Biochemist: The target is a bacterial transposase IS200-like domain-containing protein. The site combines a β-sheet edge, whose backbone needs hydrogen-bond partners, with greasy side chains bordered by histidines and charged residues. How can a 68-residue minibinder satisfy them all?

The target sequence is: MSNIPQRWHEENQWYFVTVVTFGRDPWLREEKNANLLMQCFREERKIHPFRVGALTILPDHWHCILRPLSGHLGKVIGSVKKRMWHQRREHEPKLGEI

The starting binder is: MIKVKDLPKPPVFSITHNVNGIDYKIEVYFDKKTNKLYMVISKYKDGKKIGQIIMVTEDGMPVYRIVD

Predicted structure:
């Protein structure tokens, strides 16, 4: 029973999620980058059916309380992270140079 | 105003992070009656609590930043 996780099949439940930045880079210490993460959640919520109950941001990781309304938790988190990468790349030209 | 003592025990999740010598204990409580989640963040230095904040679930997205 406890050995088989069913969370990606259980819609409408609250999850506590921790996501670490790539390489534990503390880039979330900068307010502009923390604001980018918040904006990514707001924009993804418009497209994907999920709720965010709370978001805690530390320099090199973040926590959220999240409820997928349909689909899987991993897909929601992946979409937020993908949006963050795209928007960070557009706002940091040195990441796109060379 | 919600107080931690009034939250349904036990918390459904608990974790501690150390950032620059400060221990942040993050607890999540679920109230079945209201279908609400509460995130409680407590700060400790040298074993002594030096702060606490409560965030509640709503249609908005409450955000707390922990910085050094």
């Amino acid at each position: 029973m406890s050995n088989i996780p069913q969370r990606w099949h259980e819609e409408n439940q609250w999850y506590f999620v921790t996501v670490v930045t790539f390489g534990r880079d503390p880039w979330l210490r900068e307010e502009k980058n923390a604001n980018l993460l918040m904006q990514c959640f707001r924009e993804e919520r418009k497209i994907h059916p999920f709720r965010v109950g709370a978001l805690t941001i530390l320099p090199d990781h973040w926590h959220c309380i999240l409820r997928p309304l349909s689909g899987h938790l991993g897909k929601v988190i992946g979409s937020v992270k993908k949006r963050m990468w795209h928007q960070r790349r557009e706002h940091e030209p040195k990441l796109g140079e060379i | 105003m919600i107080k931690v003592k009034d939250l349904p025990k036990p918390p459904v999740f608990s974790i501690t992070h150390n950032v620059n010598g400060i221990d942040y204990k993050i607890e999540v409580y679920f109230d079945k009656k209201t279908n609400k989640l509460y995130m409680v963040i407590s700060k400790y230095k040298d074993g002594k609590k030096i702060g606490q904040i409560i965030m509640v679930t709503e249609d908005g997205m409450p955000v707390y930043r922990i910085v050094d």

Structural biologist: All structures here are modeled, so every effect on binding is a prediction, not a measurement. The binder's fifth strand pairs with the target's edge at L55 and I57, while its other strands cover the sheet around target F16. Each trial is compared with the template, the best design so far.

Biochemist: The first trial is I66F. Binder I66 rests against target T56 and L58 and pairs its backbone with target I57. What happens to predicted affinity?

Structural biologist: It falls, and the variant has no reliable placement on the target. Isoleucine's branched side chain favors a strand, and a broad ring may fit poorly beside the paired backbones.

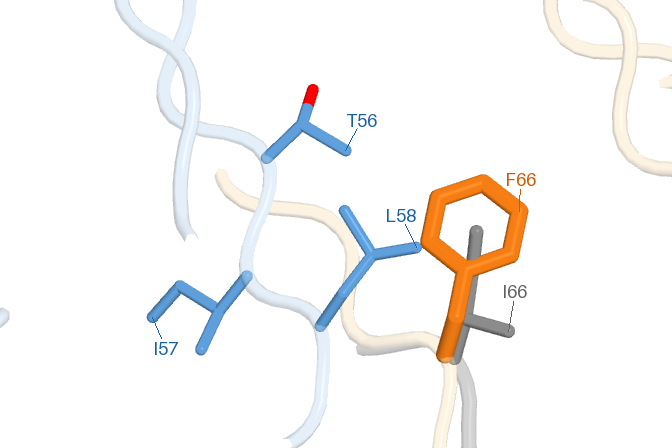
I66F beside target T56, I57 and L58, with the old side chain gray, the new one orange and target residues blue. Here and below, any dashes link polar atoms that lie close in one sampled model; a bond that most other predictions lack is treated as absent in the text.

Biochemist: In I26L/M39F/D59P, binder I26 has no consistent contact, M39 touches target A54, and the backbone of D59 hydrogen-bonds to target R45. What does this do to modeled binding?

Structural biologist: It weakens it, leaving the pose uncertain. Phenylalanine could crowd the interface or proline could distort the loop, but the substitutions arrive together and none can be singled out.

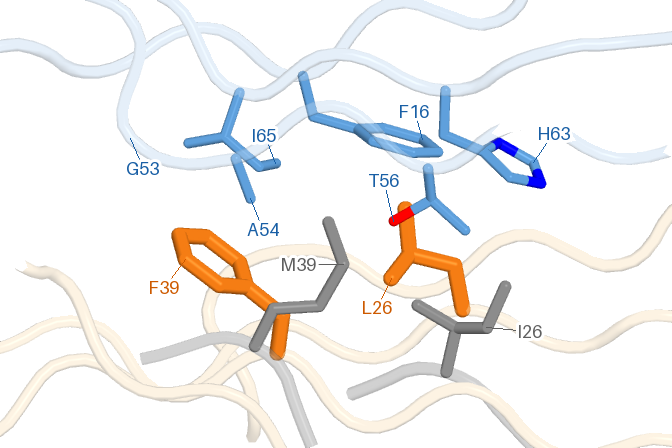
M39F and I26L near target F16, A54, T56, H63 and I65.

Biochemist: M55R replaces a fourth-strand methionine that has no lasting hold on the target. Is predicted binding stronger or weaker?

Structural biologist: Neither; it is about equal, and the template stays. Arginine finds no steady partner either. The position probably has enough access to water to accommodate a charge.

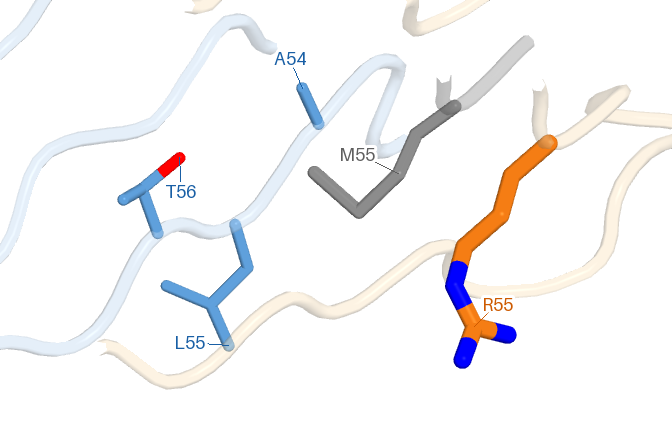
M55R near target A54, L55 and T56.

Biochemist: Next is K9E/H17Y/D59N. Binder K9 makes no regular contact, H17 lies against target H61 and H63 and hydrogen-bonds to the latter, and D59 has its backbone bond to target R45. Is affinity expected to be lost or gained?

Structural biologist: Lost, with no dependable pose. Tyrosine cannot reproduce histidine's hydrogen-bond geometry, which might matter, but the charge changes at 9 and 59 could also contribute.

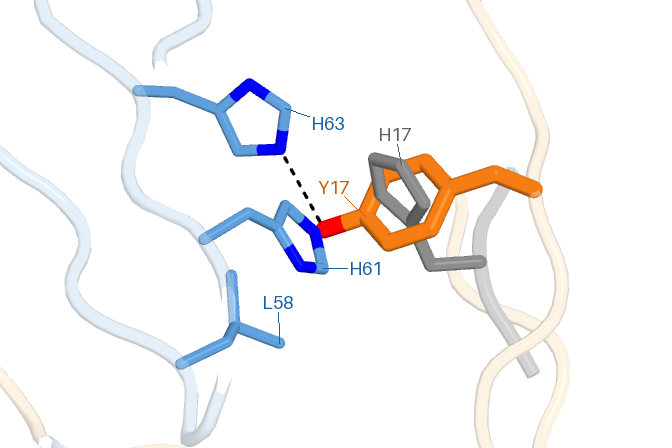
H17Y with target L58, H61 and H63.

Biochemist: Binder V63 sits among target M38, L55 and I57. What happens to binding in the V63A variant?

Structural biologist: It likely stays put, so the template keeps valine. Alanine still touches target M38 and L55 but no longer reaches I57. That side-chain contact appears dispensable, perhaps because backbone pairing holds this strand in place.

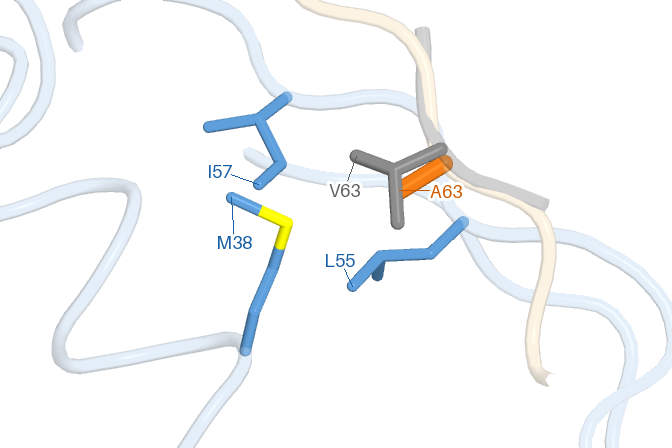
V63A with target M38, L55 and I57.

Biochemist: I26D alters the second-strand isoleucine, which has no persistent target contact. Is the variant predicted to bind less or more avidly?

Structural biologist: Less avidly, and it settles into no convincing pose. Lost contacts cannot explain that. Aspartate is a poor strand former, and a charge near target F16 may be costly to shield from water.

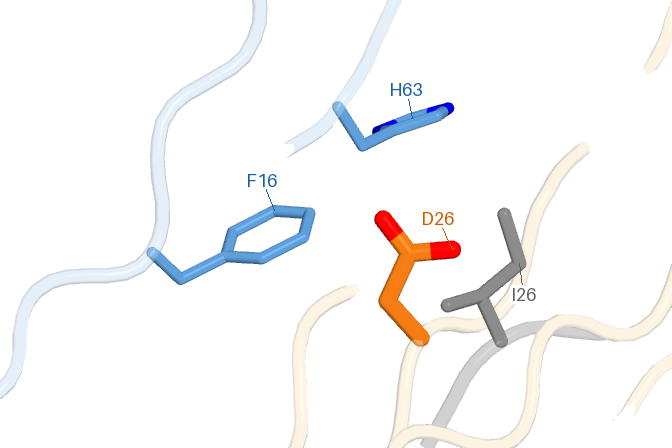
I26D near target F16 and H63.

Biochemist: M55F returns to the binder methionine with no steady partner. What happens to computed affinity?

Structural biologist: It holds steady, and the template is unchanged. The ring reaches target A54, and binder H17 adds a hydrogen bond to target H61, but these additions bring no clear benefit.

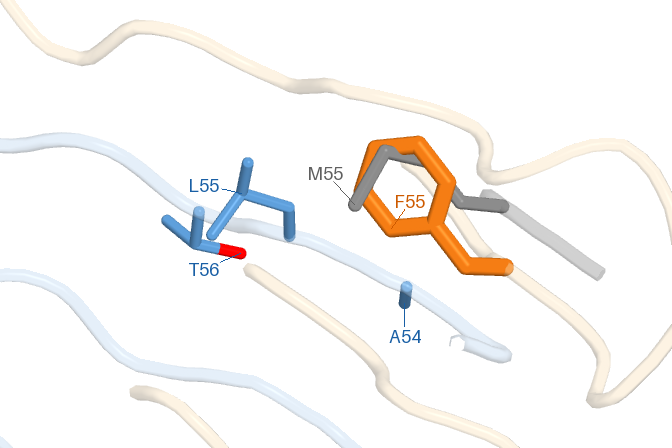
M55F beside target A54, L55 and T56.

Biochemist: V12K/F13V/M55L combines three substitutions. Binder F13 leans on target F16, while V12 and M55 lack stable contacts. What does the set do to predicted binding?

Structural biologist: It strengthens it, and this becomes the template. Binder K12 grazes target W8, V13 keeps the contact with target F16, and L55 meets target A54. Binder H17 also bonds to target H61. The A54 and H61 contacts appear with M55F too, without a gain, so the first-strand changes may matter, although nothing isolates them.

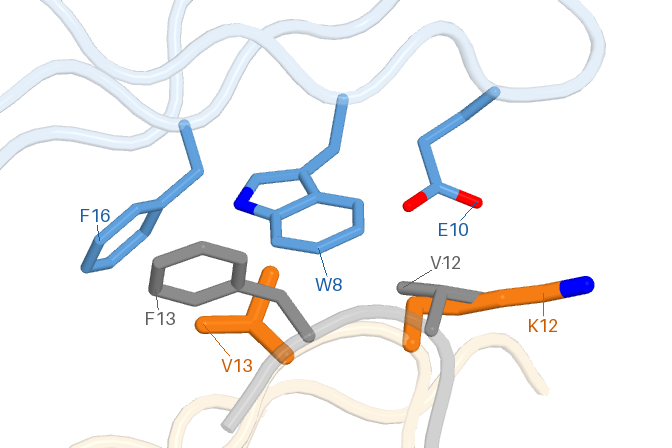
F13V and V12K near target W8, E10 and F16.

Biochemist: Binder P62 lies over target G53 and A54, its backbone bonded to target L55. With P62Y, is modeled binding stronger or weaker?

Structural biologist: Weaker, with no trustworthy pose. Proline probably shapes the loop leading into the pairing strand, whereas tyrosine loosens the backbone and adds bulk.

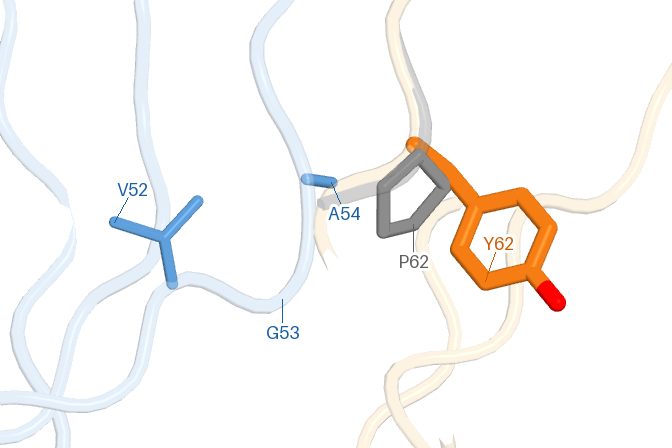
P62Y near target V52, G53 and A54.

Biochemist: Binder H17 now touches target L58, H61 and H63, hydrogen-bonding to the histidines. Does H17W lose or gain predicted affinity?

Structural biologist: It loses affinity, and its placement is unresolved. Histidine can both donate and accept hydrogen bonds, while tryptophan's larger ring only donates, which plausibly suits this polar corner less well.

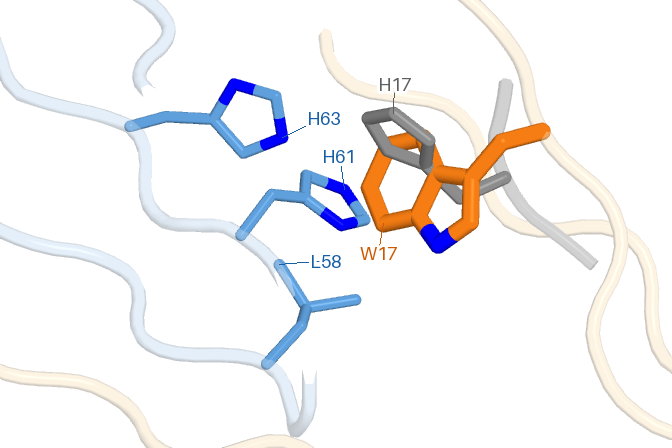
H17W with target L58, H61 and H63.

Biochemist: Binder I41, on the third strand, contacts target T56. What happens to binding with I41M?

Structural biologist: It likely goes down. Methionine touches the same threonine, so the contacts do not explain the drop. A flexible chain may support the strand less well than branched isoleucine.

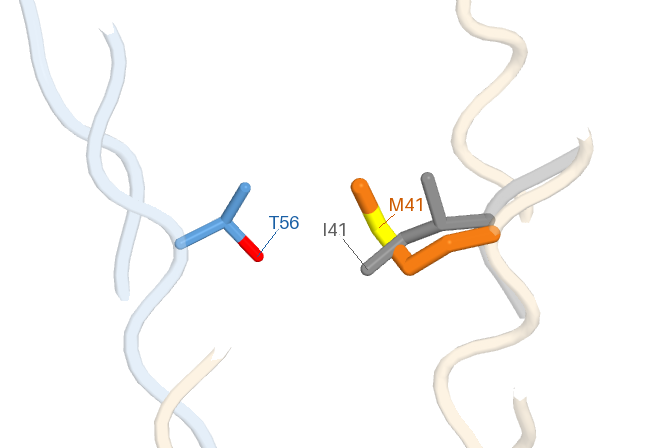
I41M beside target T56.

Biochemist: Binder L37 nestles against target W14 and I65. Is L37R expected to bind less or more avidly?

Structural biologist: Far less avidly, and no credible pose emerges. Arginine presumably forces a charge into a hydrophobic patch where leucine can shed water cheaply.

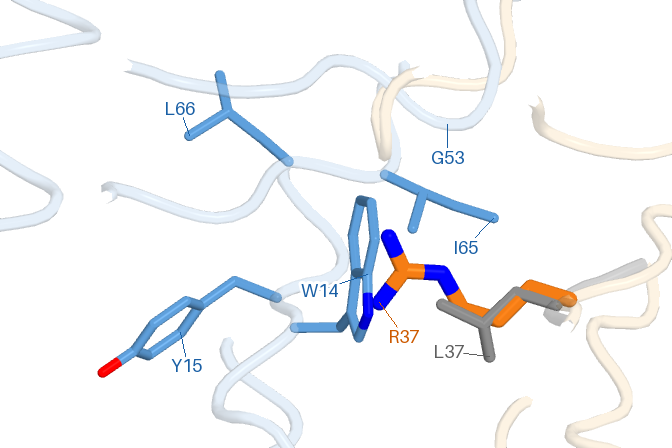
L37R, laid onto the earlier design's pose, with target W14, Y15 and I65.

Biochemist: Binder V56, in a loop, only brushes target G53. What happens to predicted affinity with V56P?

Structural biologist: It rises, and V56P joins the template. Proline also just brushes target G53, and binder P62 loses its contact with target A54, so added packing is not the explanation. Proline may stiffen the loop in a shape suited to binding.

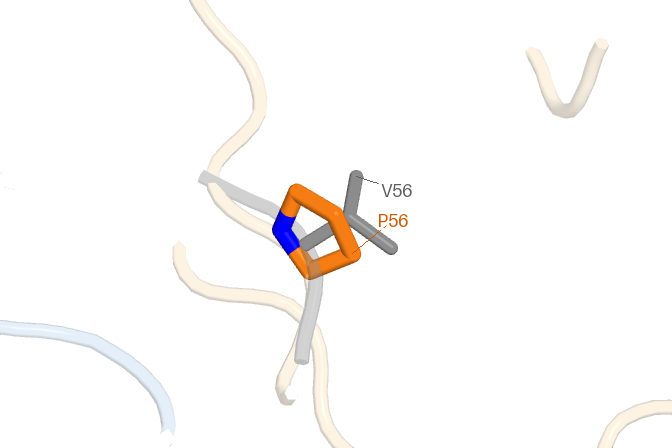
V56P, with no target residue close enough to be drawn.

Biochemist: In this template, binder P62 touches target G53 and keeps its backbone bond to target L55. What does P62Y do to modeled binding here?

Structural biologist: It weakens it. Tyrosine's backbone bonds to target G53 and L55, and binder M39 reaches target H63. However, binder D59 loses its backbone bond to target R45, and binder D68 its packing against target R29. The loop seems to shift at the expense of contacts elsewhere.

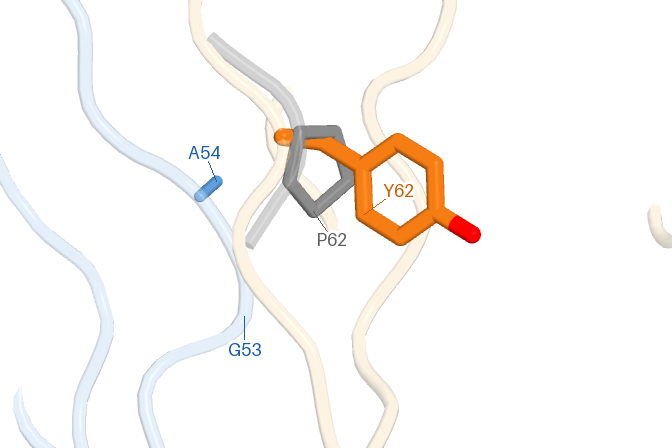
P62Y beside target G53 and A54.

Biochemist: In K12V/F30Y/P62F, binder K12 skims target E11, F30 packs against that glutamate, and P62 has the contacts just described. Is predicted binding stronger or weaker?

Structural biologist: Much weaker. Neither V12 nor Y30 holds a target contact. Binder F62 bonds through its backbone to target G53 and L55, D59 trades its backbone bond to target R45 for a salt bridge, and D68 loses its packing on target R29. This resembles P62Y, though the other substitutions may share responsibility.

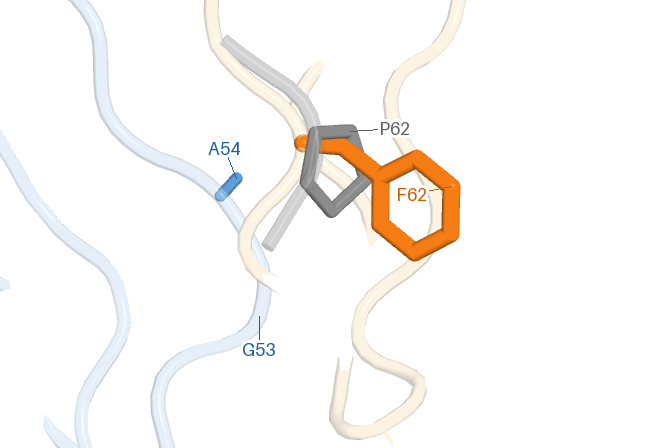
P62F beside target G53 and A54.

Biochemist: Binder H17 currently touches target L58 and H61 and hydrogen-bonds to target H61 and H63. Does H17W lose or gain computed affinity on this template?

Structural biologist: It loses a great deal. Tryptophan keeps the packing but none of those hydrogen bonds. Binder I26 gains contact with target F16 and H63, and binder M39 with target C64, while binder T57, I66 and D68 lose packing on target W14, T56 and R29, respectively. The bulky ring apparently both removes a polar anchor and unsettles the wider interface.

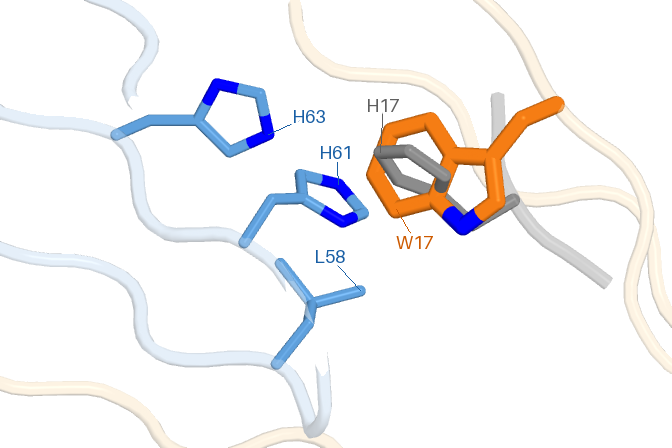
H17W with target L58, H61 and H63.

Biochemist: Binder T57 sits in a loop against target W14 and G53. What happens to binding in the T57I variant?

Structural biologist: It likely goes down sharply. Isoleucine keeps those contacts and adds target I65, binder V13 and A28's predecessor, V28, reach target W8, and binder E58 pairs with target G53. Yet binder L37 leaves target I65, binder L55 leaves target A54, and binder D59 loses its backbone bond to target R45. The larger side chain may displace L37 and reposition the loop.

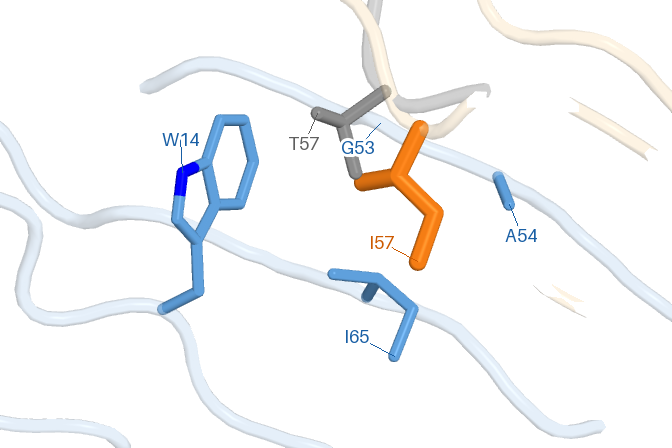
T57I with target W14, G53, A54 and I65.

Biochemist: Binder V28, on the second strand, presses on target F16. Is V28A predicted to bind less or more avidly?

Structural biologist: More avidly, so it becomes the template. Alanine still touches target F16, binder I26 now reaches that ring too, and binder K12 and L37 pack against target E11. A smaller side chain probably lets the sheets settle closer.

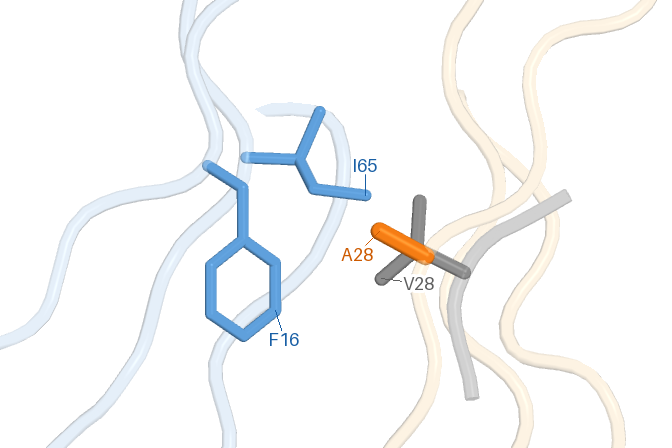
V28A near target F16 and I65.

Biochemist: Which design is best overall?

Structural biologist: The one carrying V12K/F13V/V28A/M55L/V56P. It is predicted to bind far better than the starting design, with a confidently modeled interface.

Its sequence is: MIKVKDLPKPPKVSITHNVNGIDYKIEAYFDKKTNKLYMVISKYKDGKKIGQIILPTEDGMPVYRIVD

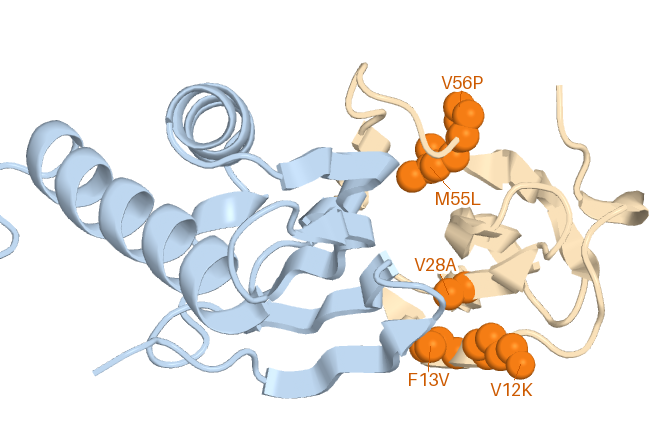
The final complex, with the target pale blue, the binder pale orange and side chains that differ from the start as orange spheres.

Biochemist: What does this target want from a binder?

Structural biologist: The predictions favor a strand whose backbone, at binder positions 62, 64 and 66, pairs with target L55 and I57, with proline at 62 and isoleucine at 66. Alongside it, binder M61 covers target M38 and F41, and binder D68 forms a salt bridge with target R29.

Across the sheet, they favor compact hydrophobic side chains around target F16, namely V13, I15, I26 and especially the small A28. Binder L37 and M39 cover the patch around target I65, and isoleucine is preferred to methionine at 41. Histidine at 17 supplies hydrogen bonds to target H61 and H63, and lysine at 12 pairs with target E11. In the loop, proline at 56 and threonine at 57 fare best, while positions 55 and 63 tolerate some variation.

The changes to avoid, on these predictions, are aspartate at 26, arginine at 37, isoleucine at 57 and large aromatic rings at 17, 62 or 66. Close fit appears to matter more here than added hydrophobic bulk.